# Shaping a minibinder against an HxlR-type helix-turn-helix protein

An arginine stands out from one helix of our target, with acidic and nonpolar side chains of the starting binder gathered around it. The target is an HTH hxlR-type domain-containing protein from Actinomycetes, and the binder is a helical minibinder of 69 residues.

Target sequence: MAKAPRRGPYICGIDAALDVVSGKWKGLILWELDAHRVRRFAELRRGLPGVSEKMLTQHLREMEEDGLVHREVHAEVPPRVEYSLTEHGRTLNQALGPLGAWGVERMRREGPEALDVAETSHG

Starting binder: SEELDYYYEETKELINQMAELAKTEADKKVVRRSRKFLERKYRKGNQKKVNKAYLMSKSYQAQLVKESQ

Computed backbone of the complex, before any changes:
Amino acid sequence: MAKAPRRGPYICGIDAALDVVSGKWKGLILWELDAHRVRRFAELRRGLPGVSEKMLTQHLREMEEDGLVHREVHAEVPPRVEYSLTEHGRTLNQALGPLGAWGVERMRREGPEALDVAETSHG
Amino acid sequence: SEELDYYYEETKELINQMAELAKTEADKKVVRRSRKFLERKYRKGNQKKVNKAYLMSKSYQAQLVKESQ
């Protein structure tokens, strides 16, 4: 039996790209792994305050399935598990660079307080 | 709490690094606003907003480092 598609169908290339980084955390996970090259689970959580253990676990699994993240288990006692970007994940992060720069320019214009208000208020 | 204090101190350090790298008035304004935001939310014990300040400052500091290269 063919595995049900997890993603798609897609309308365009941008739709396909945004789907793999959907939500708040996946882009931040890519950024964290790019910045630090290798991270253990606890280190990732520490770099992403507010992410739940359940959510981070789910995202890392999905990103591994999408070929973006490499999970390495070192046979120690206790086992040491490390996460890093695959080459595919690095190319995606590079493609997101201009979007990140655009976002920082928005922060320059609007300031952190304006972004906080926009995020919490519709009134 | 220990978590609140940890992210407050980490964010303070990130903002100090932003201040060292800030060259334009826009960057300096972001630094001033970020400090004020952090101090207000920390004083109120608002963990969620201190976490947000940390993530925002981390992103901004990383961009300034990139621009300095």

That arginine is the target's R108. Nearby lie a nonpolar stretch from V104 to L115 and the acidic D116 and E119, while another part of the site centres on the loop around P49.

All structures and binding effects here are computed by a model, not measured. Each round mutates the binder and compares the result with the working design, the best one so far.

## Round 1: F37L and S59Q

Q: F37, on binder helix 2, rests against target E113 and D116, while S59, on helix 3, grazes target V104. Is the F37L/S59Q variant expected to keep, gain or lose binding?

A: It is expected to gain binding, and becomes the working design. L37 only brushes the target, but Q59 reaches target L28 and W31. The longer side chain may fill space that serine leaves empty, though neither mutation is tested alone.

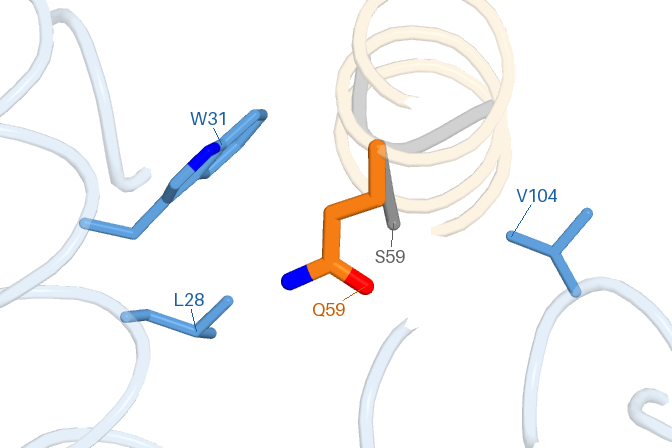
S59Q beside target L28, W31 and V104, with the old side chain gray, the new one orange and target residues blue. Here and below, any dashes link polar atoms that lie close in one sampled model; the text goes by what most predictions agree on, which may be fewer bonds.

## Round 2: Y60N and L64M

Q: On helix 3, Y60 lies against target V104, M107 and R108 and hydrogen-bonds to that arginine, which L64 only skims. Do Y60N and L64M sacrifice predicted binding strength?

A: Yes, a great deal of predicted strength goes. M64 stays marginal, while N60 hardly reaches V104 and M107 and loses R108. Asparagine is probably too small to replace the ring.

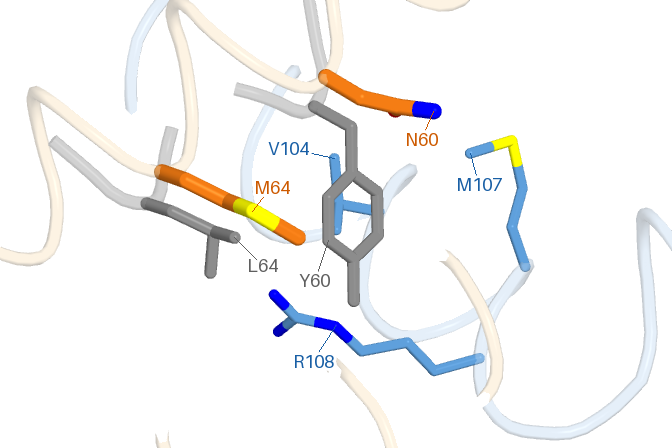
Y60N and L64M with target V104, M107 and R108.

## Round 3: N51S and Y54W

Q: N51 and Y54, on helix 3, both touch target P49, and Y54 also meets G47. Do N51S and Y54W improve modelled binding, or are they a liability?

A: They are a large liability in the model. Both still touch P49, and W54 adds target R46, but binder L55 leaves target L48 and binder K58 loses its hydrogen bond to the G47 backbone. The bulkier ring may unsettle the fit along this loop.

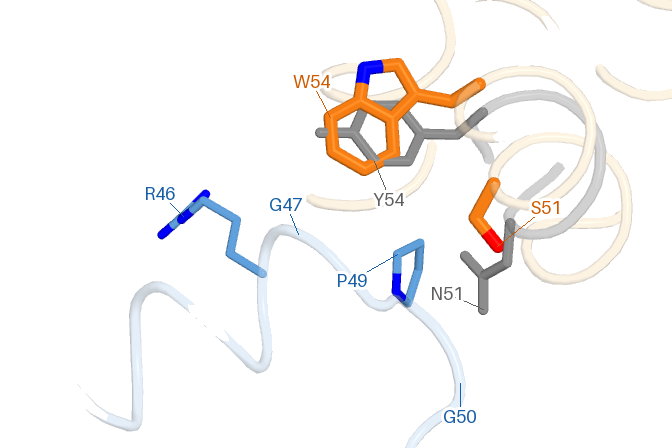
Y54W and N51S with target R46, G47, P49 and G50.

## Round 4: K41L and E67L

Q: K41, on helix 2, forms a salt bridge with target D116, and E67, on helix 3, forms one with target R108. Is K41L/E67L predicted to gain or lose affinity?

A: It is predicted to lose affinity. L41 still touches D116, L67 scarcely meets R108, and binder Y60 loses its hydrogen bond. Leucine cannot pair with a charge, and since binder R40 steps in at D116, the loss at R108 may matter more.

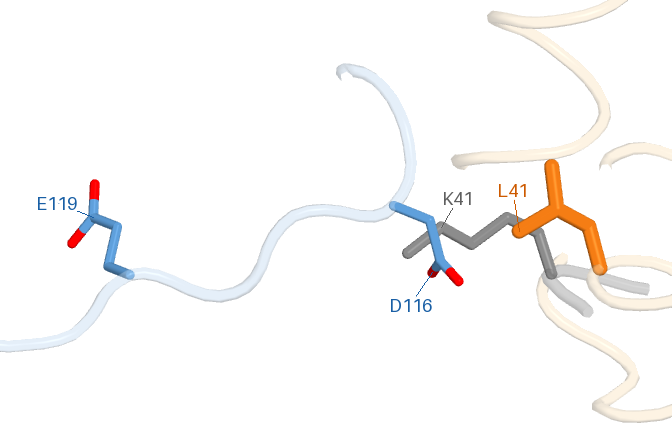
K41L with target D116 and E119.

## Round 5: K41R and K49L

Q: Like K41, K49 on helix 3 bridges to target D116, and it also touches E119. What do we expect of K41R/K49L: binding kept, gained or lost?

A: Binding is expected to hold about level, so the working design stays. R41 keeps the salt bridge, while L49 makes no lasting contact. One positive partner may be enough for D116.

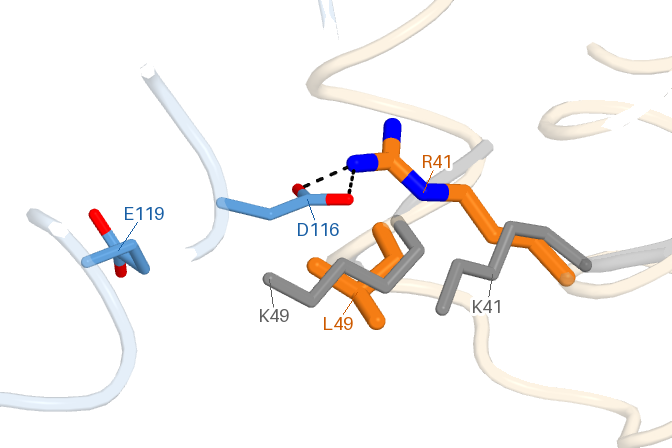
K49L and K41R with target D116 and E119.

## Round 6: Q59W

Q: Q59 sits against target L28 and W31. Does Q59W give up binding strength in the model?

A: Yes, predicted strength falls. W59 leaves both residues for target G100, and neighbouring binder Y60 loses its hydrogen bond to R108. The rigid indole apparently cannot settle where the slender glutamine does.

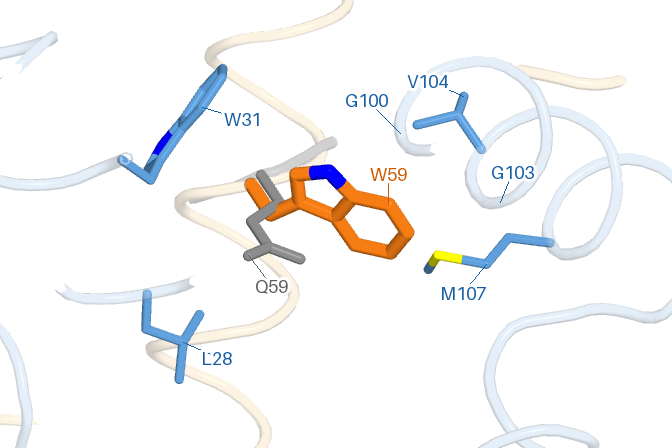
Q59W with target L28, W31, G100, G103, V104 and M107.

## Round 7: E13K and M56W

Q: E13, on helix 1, has no regular contact with the target, and M56, on helix 3, lies against target P112 and L115. Do E13K and M56W help or hinder predicted binding?

A: They improve predicted binding, and both enter the working design. K13 stays off the interface, while W56 spreads across target M107, G111, P112 and L115. Glycine leaves room for a broad ring, so W56 is the likelier cause, although the charge reversal could contribute.

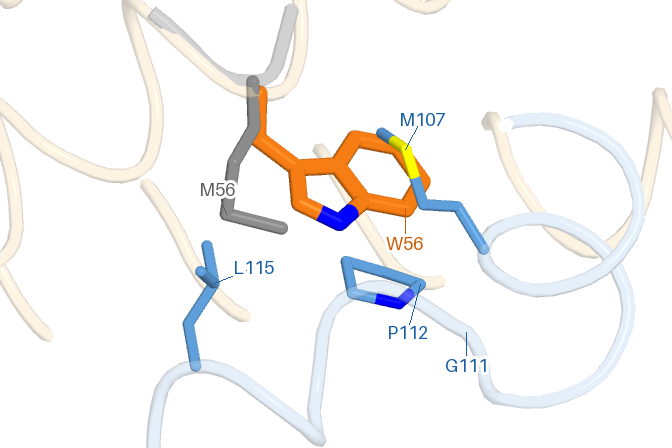
M56W with target M107, G111, P112 and L115.

## Round 8: Y60M and E67Y

Q: Y60 now touches target V104 and hydrogen-bonds to R108, the salt-bridge partner of E67. Should we expect Y60M/E67Y to gain or lose affinity?

A: We should expect it to lose affinity. M60 covers V104, M107 and R108 without the hydrogen bond, and Y67 drifts out of contact. Nonpolar contact alone seems a poor substitute for the arginine's polar partners.

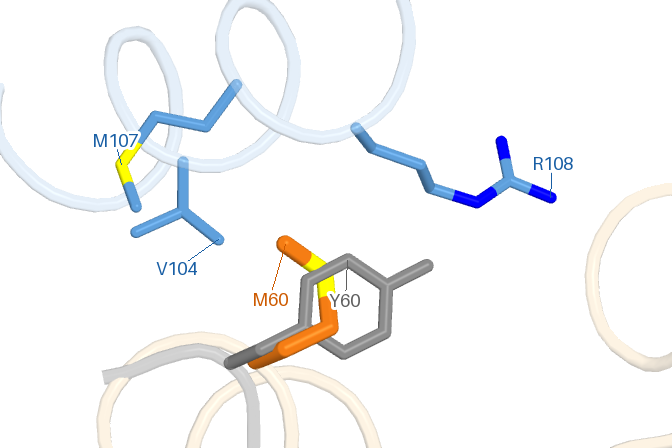
Y60M with target V104, M107 and R108.

## Round 9: Y7E and D27S

Q: Y7, on helix 1, touches target P49 and hydrogen-bonds to the R46 backbone. D27, on helix 2, bridges to target R108. Is Y7E/D27S expected to keep, gain or lose binding?

A: It is expected to lose binding heavily. E7 still touches P49 but lacks the hydrogen bond, and both S27 and binder V30 let go of R108. Separate anchors weaken together, so we cannot divide the blame.

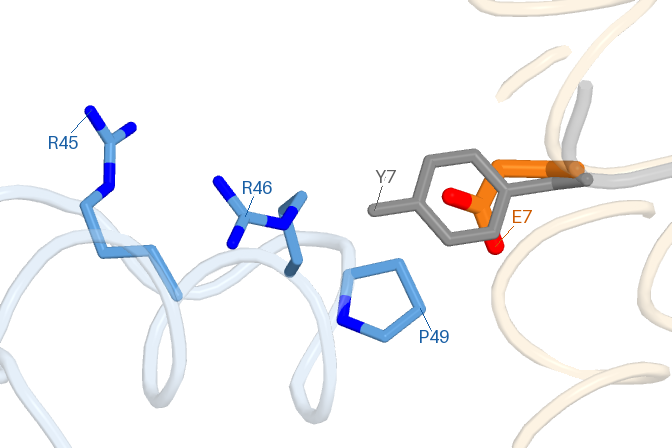
Y7E with target R45, R46 and P49.

## Round 10: R40A and L55Y

Q: R40, on helix 2, pairs with target D116, and L55, on helix 3, nestles among target W25, L28, L48 and P49. Do R40A and L55Y sacrifice computed binding strength?

A: Yes, the computed loss is large. A40 no longer reaches the target, yet Y55 keeps the leucine's neighbours and adds hydrogen bonds to the L48 and P49 backbone. The missing salt bridge may be costly, or tyrosine may crowd this nonpolar hollow, but the contacts do not settle it.

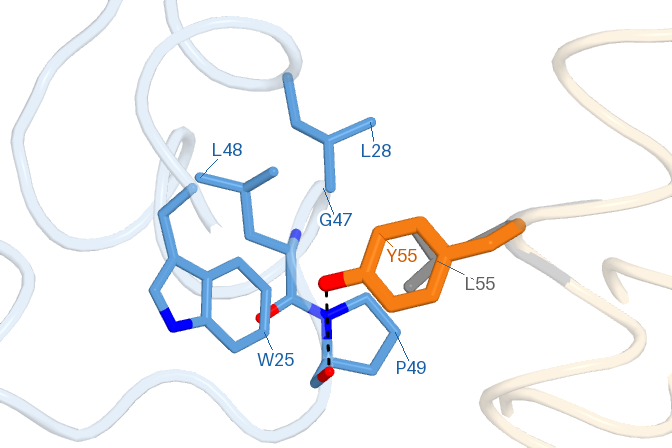
L55Y with target W25, L28, G47, L48 and P49.

## Round 11: K41E and K49R

Q: K41 bridges to target D116. K49 now bridges to both D116 and E119 and hydrogen-bonds to the L115 and D116 backbone. Is K41E/K49R an improvement or a liability in the model?

A: Neither: it is predicted to be about neutral, and is not adopted. E41 puts a like charge near D116, while R49 keeps both salt bridges. Position 41 seems forgiving, perhaps because other basic residues serve the same aspartate.

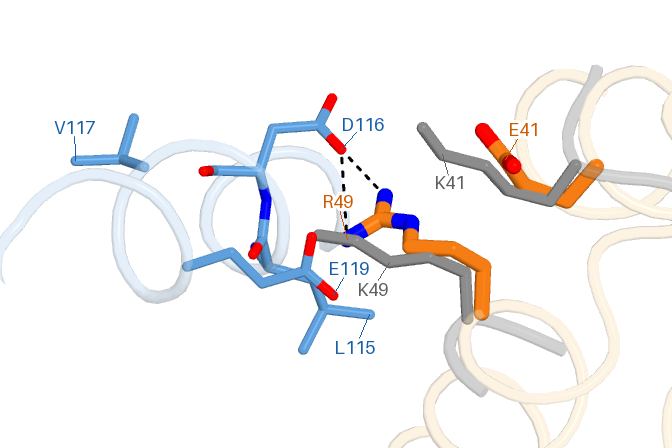
K49R and K41E with target L115, D116, V117 and E119.

## Round 12: R40K

Q: R40 forms a salt bridge with target D116. Is R40K predicted to gain or lose affinity?

A: Probably neither; predicted affinity holds, and we keep R40. Lysine makes the same bridge, suggesting that either positive side chain will serve.

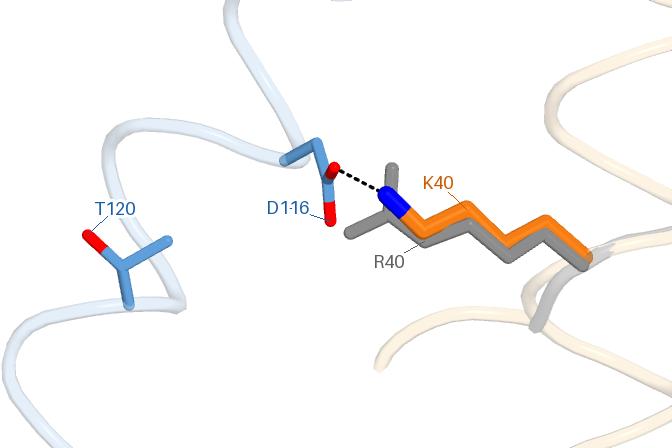
R40K with target D116 and T120.

## Round 13: R33Y and E67Q

Q: R33, on helix 2, lies along target P112 and bridges to E113, while E67 bridges to target R108. Is binding expected to be kept, gained or lost with R33Y/E67Q?

A: A large loss of binding is expected. Y33 still touches P112 and E113, and Q67 just skirts R108. Both salt bridges vanish, which suggests that charge matters at one or both positions.

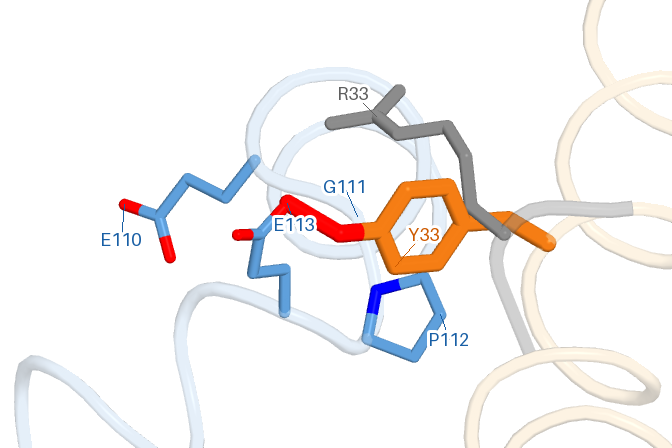
R33Y with target E110, G111, P112 and E113.

## Round 14: L37Y

Q: L37 now rests on target P112 and L115. Does L37Y cost us predicted binding strength?

A: No, predicted strength improves, and Y37 joins the working design. It spans target P112, E113, L115 and D116 and hydrogen-bonds to D116, while binder K49 gives up its bridge there. A ring tipped with a hydroxyl seems to suit this border between nonpolar and acidic surface.

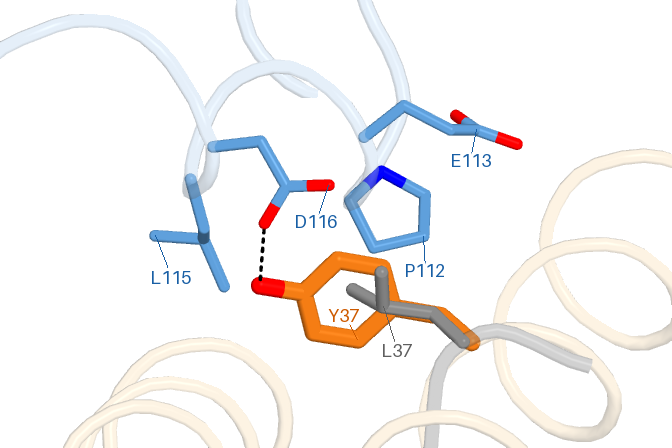
L37Y with target P112, E113, L115 and D116.

## Round 15: Y7V and Y60Q

Q: Y7 holds target P49 and the R46 backbone, and Y60 holds target V104 and R108. Do Y7V and Y60Q improve modelled binding, or are they a liability?

A: They are a liability in the model. V7 touches P49 but cannot make the hydrogen bond, and Q60 bonds to R108 but loses V104. Each replacement appears to do only part of a tyrosine's job.

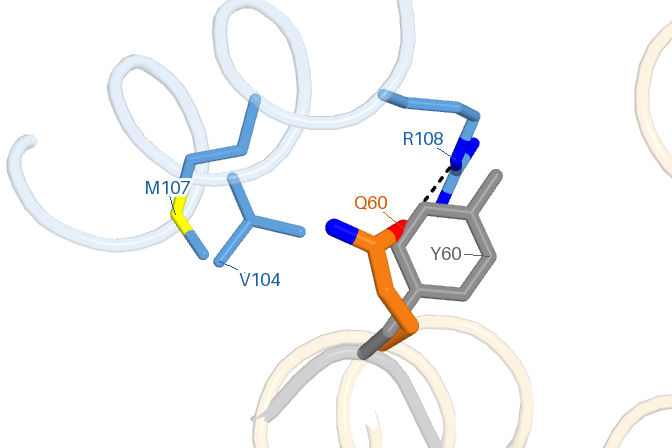
Y60Q with target V104, M107 and R108.

## Round 16: W56Y

Q: W56 covers target M107, G111, P112 and L115. Is W56Y expected to gain or lose affinity?

A: It is expected to lose affinity. Y56 touches the same residues and even adds a hydrogen bond to the M107 backbone, so the contacts alone do not explain the drop. Tryptophan's larger nonpolar face may simply cover the patch better.

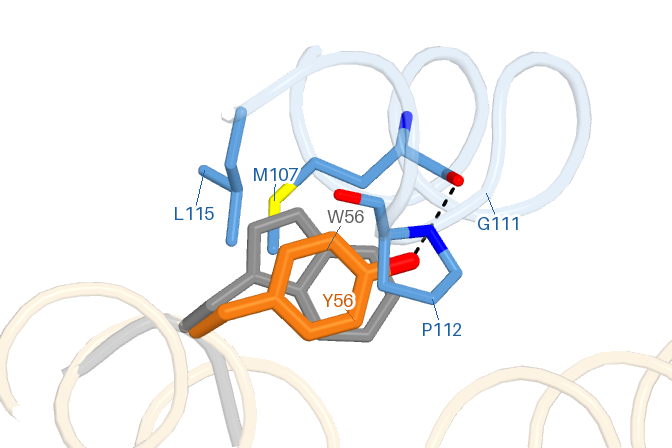
W56Y with target M107, G111, P112 and L115.

## What this target wants

The best design comes from round 14 and carries E13K, F37Y, M56W and S59Q. It is predicted to bind far better than the start, with a confidently modelled interface.

Final binder: SEELDYYYEETKKLINQMAELAKTEADKKVVRRSRKYLERKYRKGNQKKVNKAYLWSKQYQAQLVKESQ

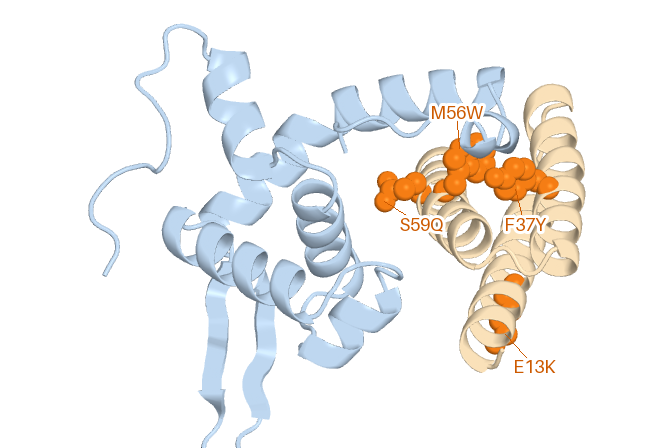
The final complex, with the target pale blue, the binder pale orange and side chains that differ from the start as orange spheres.

The predictions favor tryptophan at binder position 56, over target M107 to L115, and tyrosine at 37, reaching target D116. At 59 they favor glutamine over tryptophan. Single mutations support these three preferences.

Around target R108, they favor acidic D27 and E67 together with Y60, which offers both a ring and a hydrogen bond. Along the target's P49 loop, they favor keeping Y7, N51, Y54 and L55. Facing target E113 and D116, they favor R33 and a positive residue at 40, while 41 and 49 tolerate more change. These readings rest mostly on paired mutations and are less certain.

The predictions argue against stripping R108 of its partners, replacing the tyrosines at 7 and 60, or adding bulk at 54 and 55. An extra hydrogen bond is no guarantee of better predicted binding if the side chain fits its patch less well.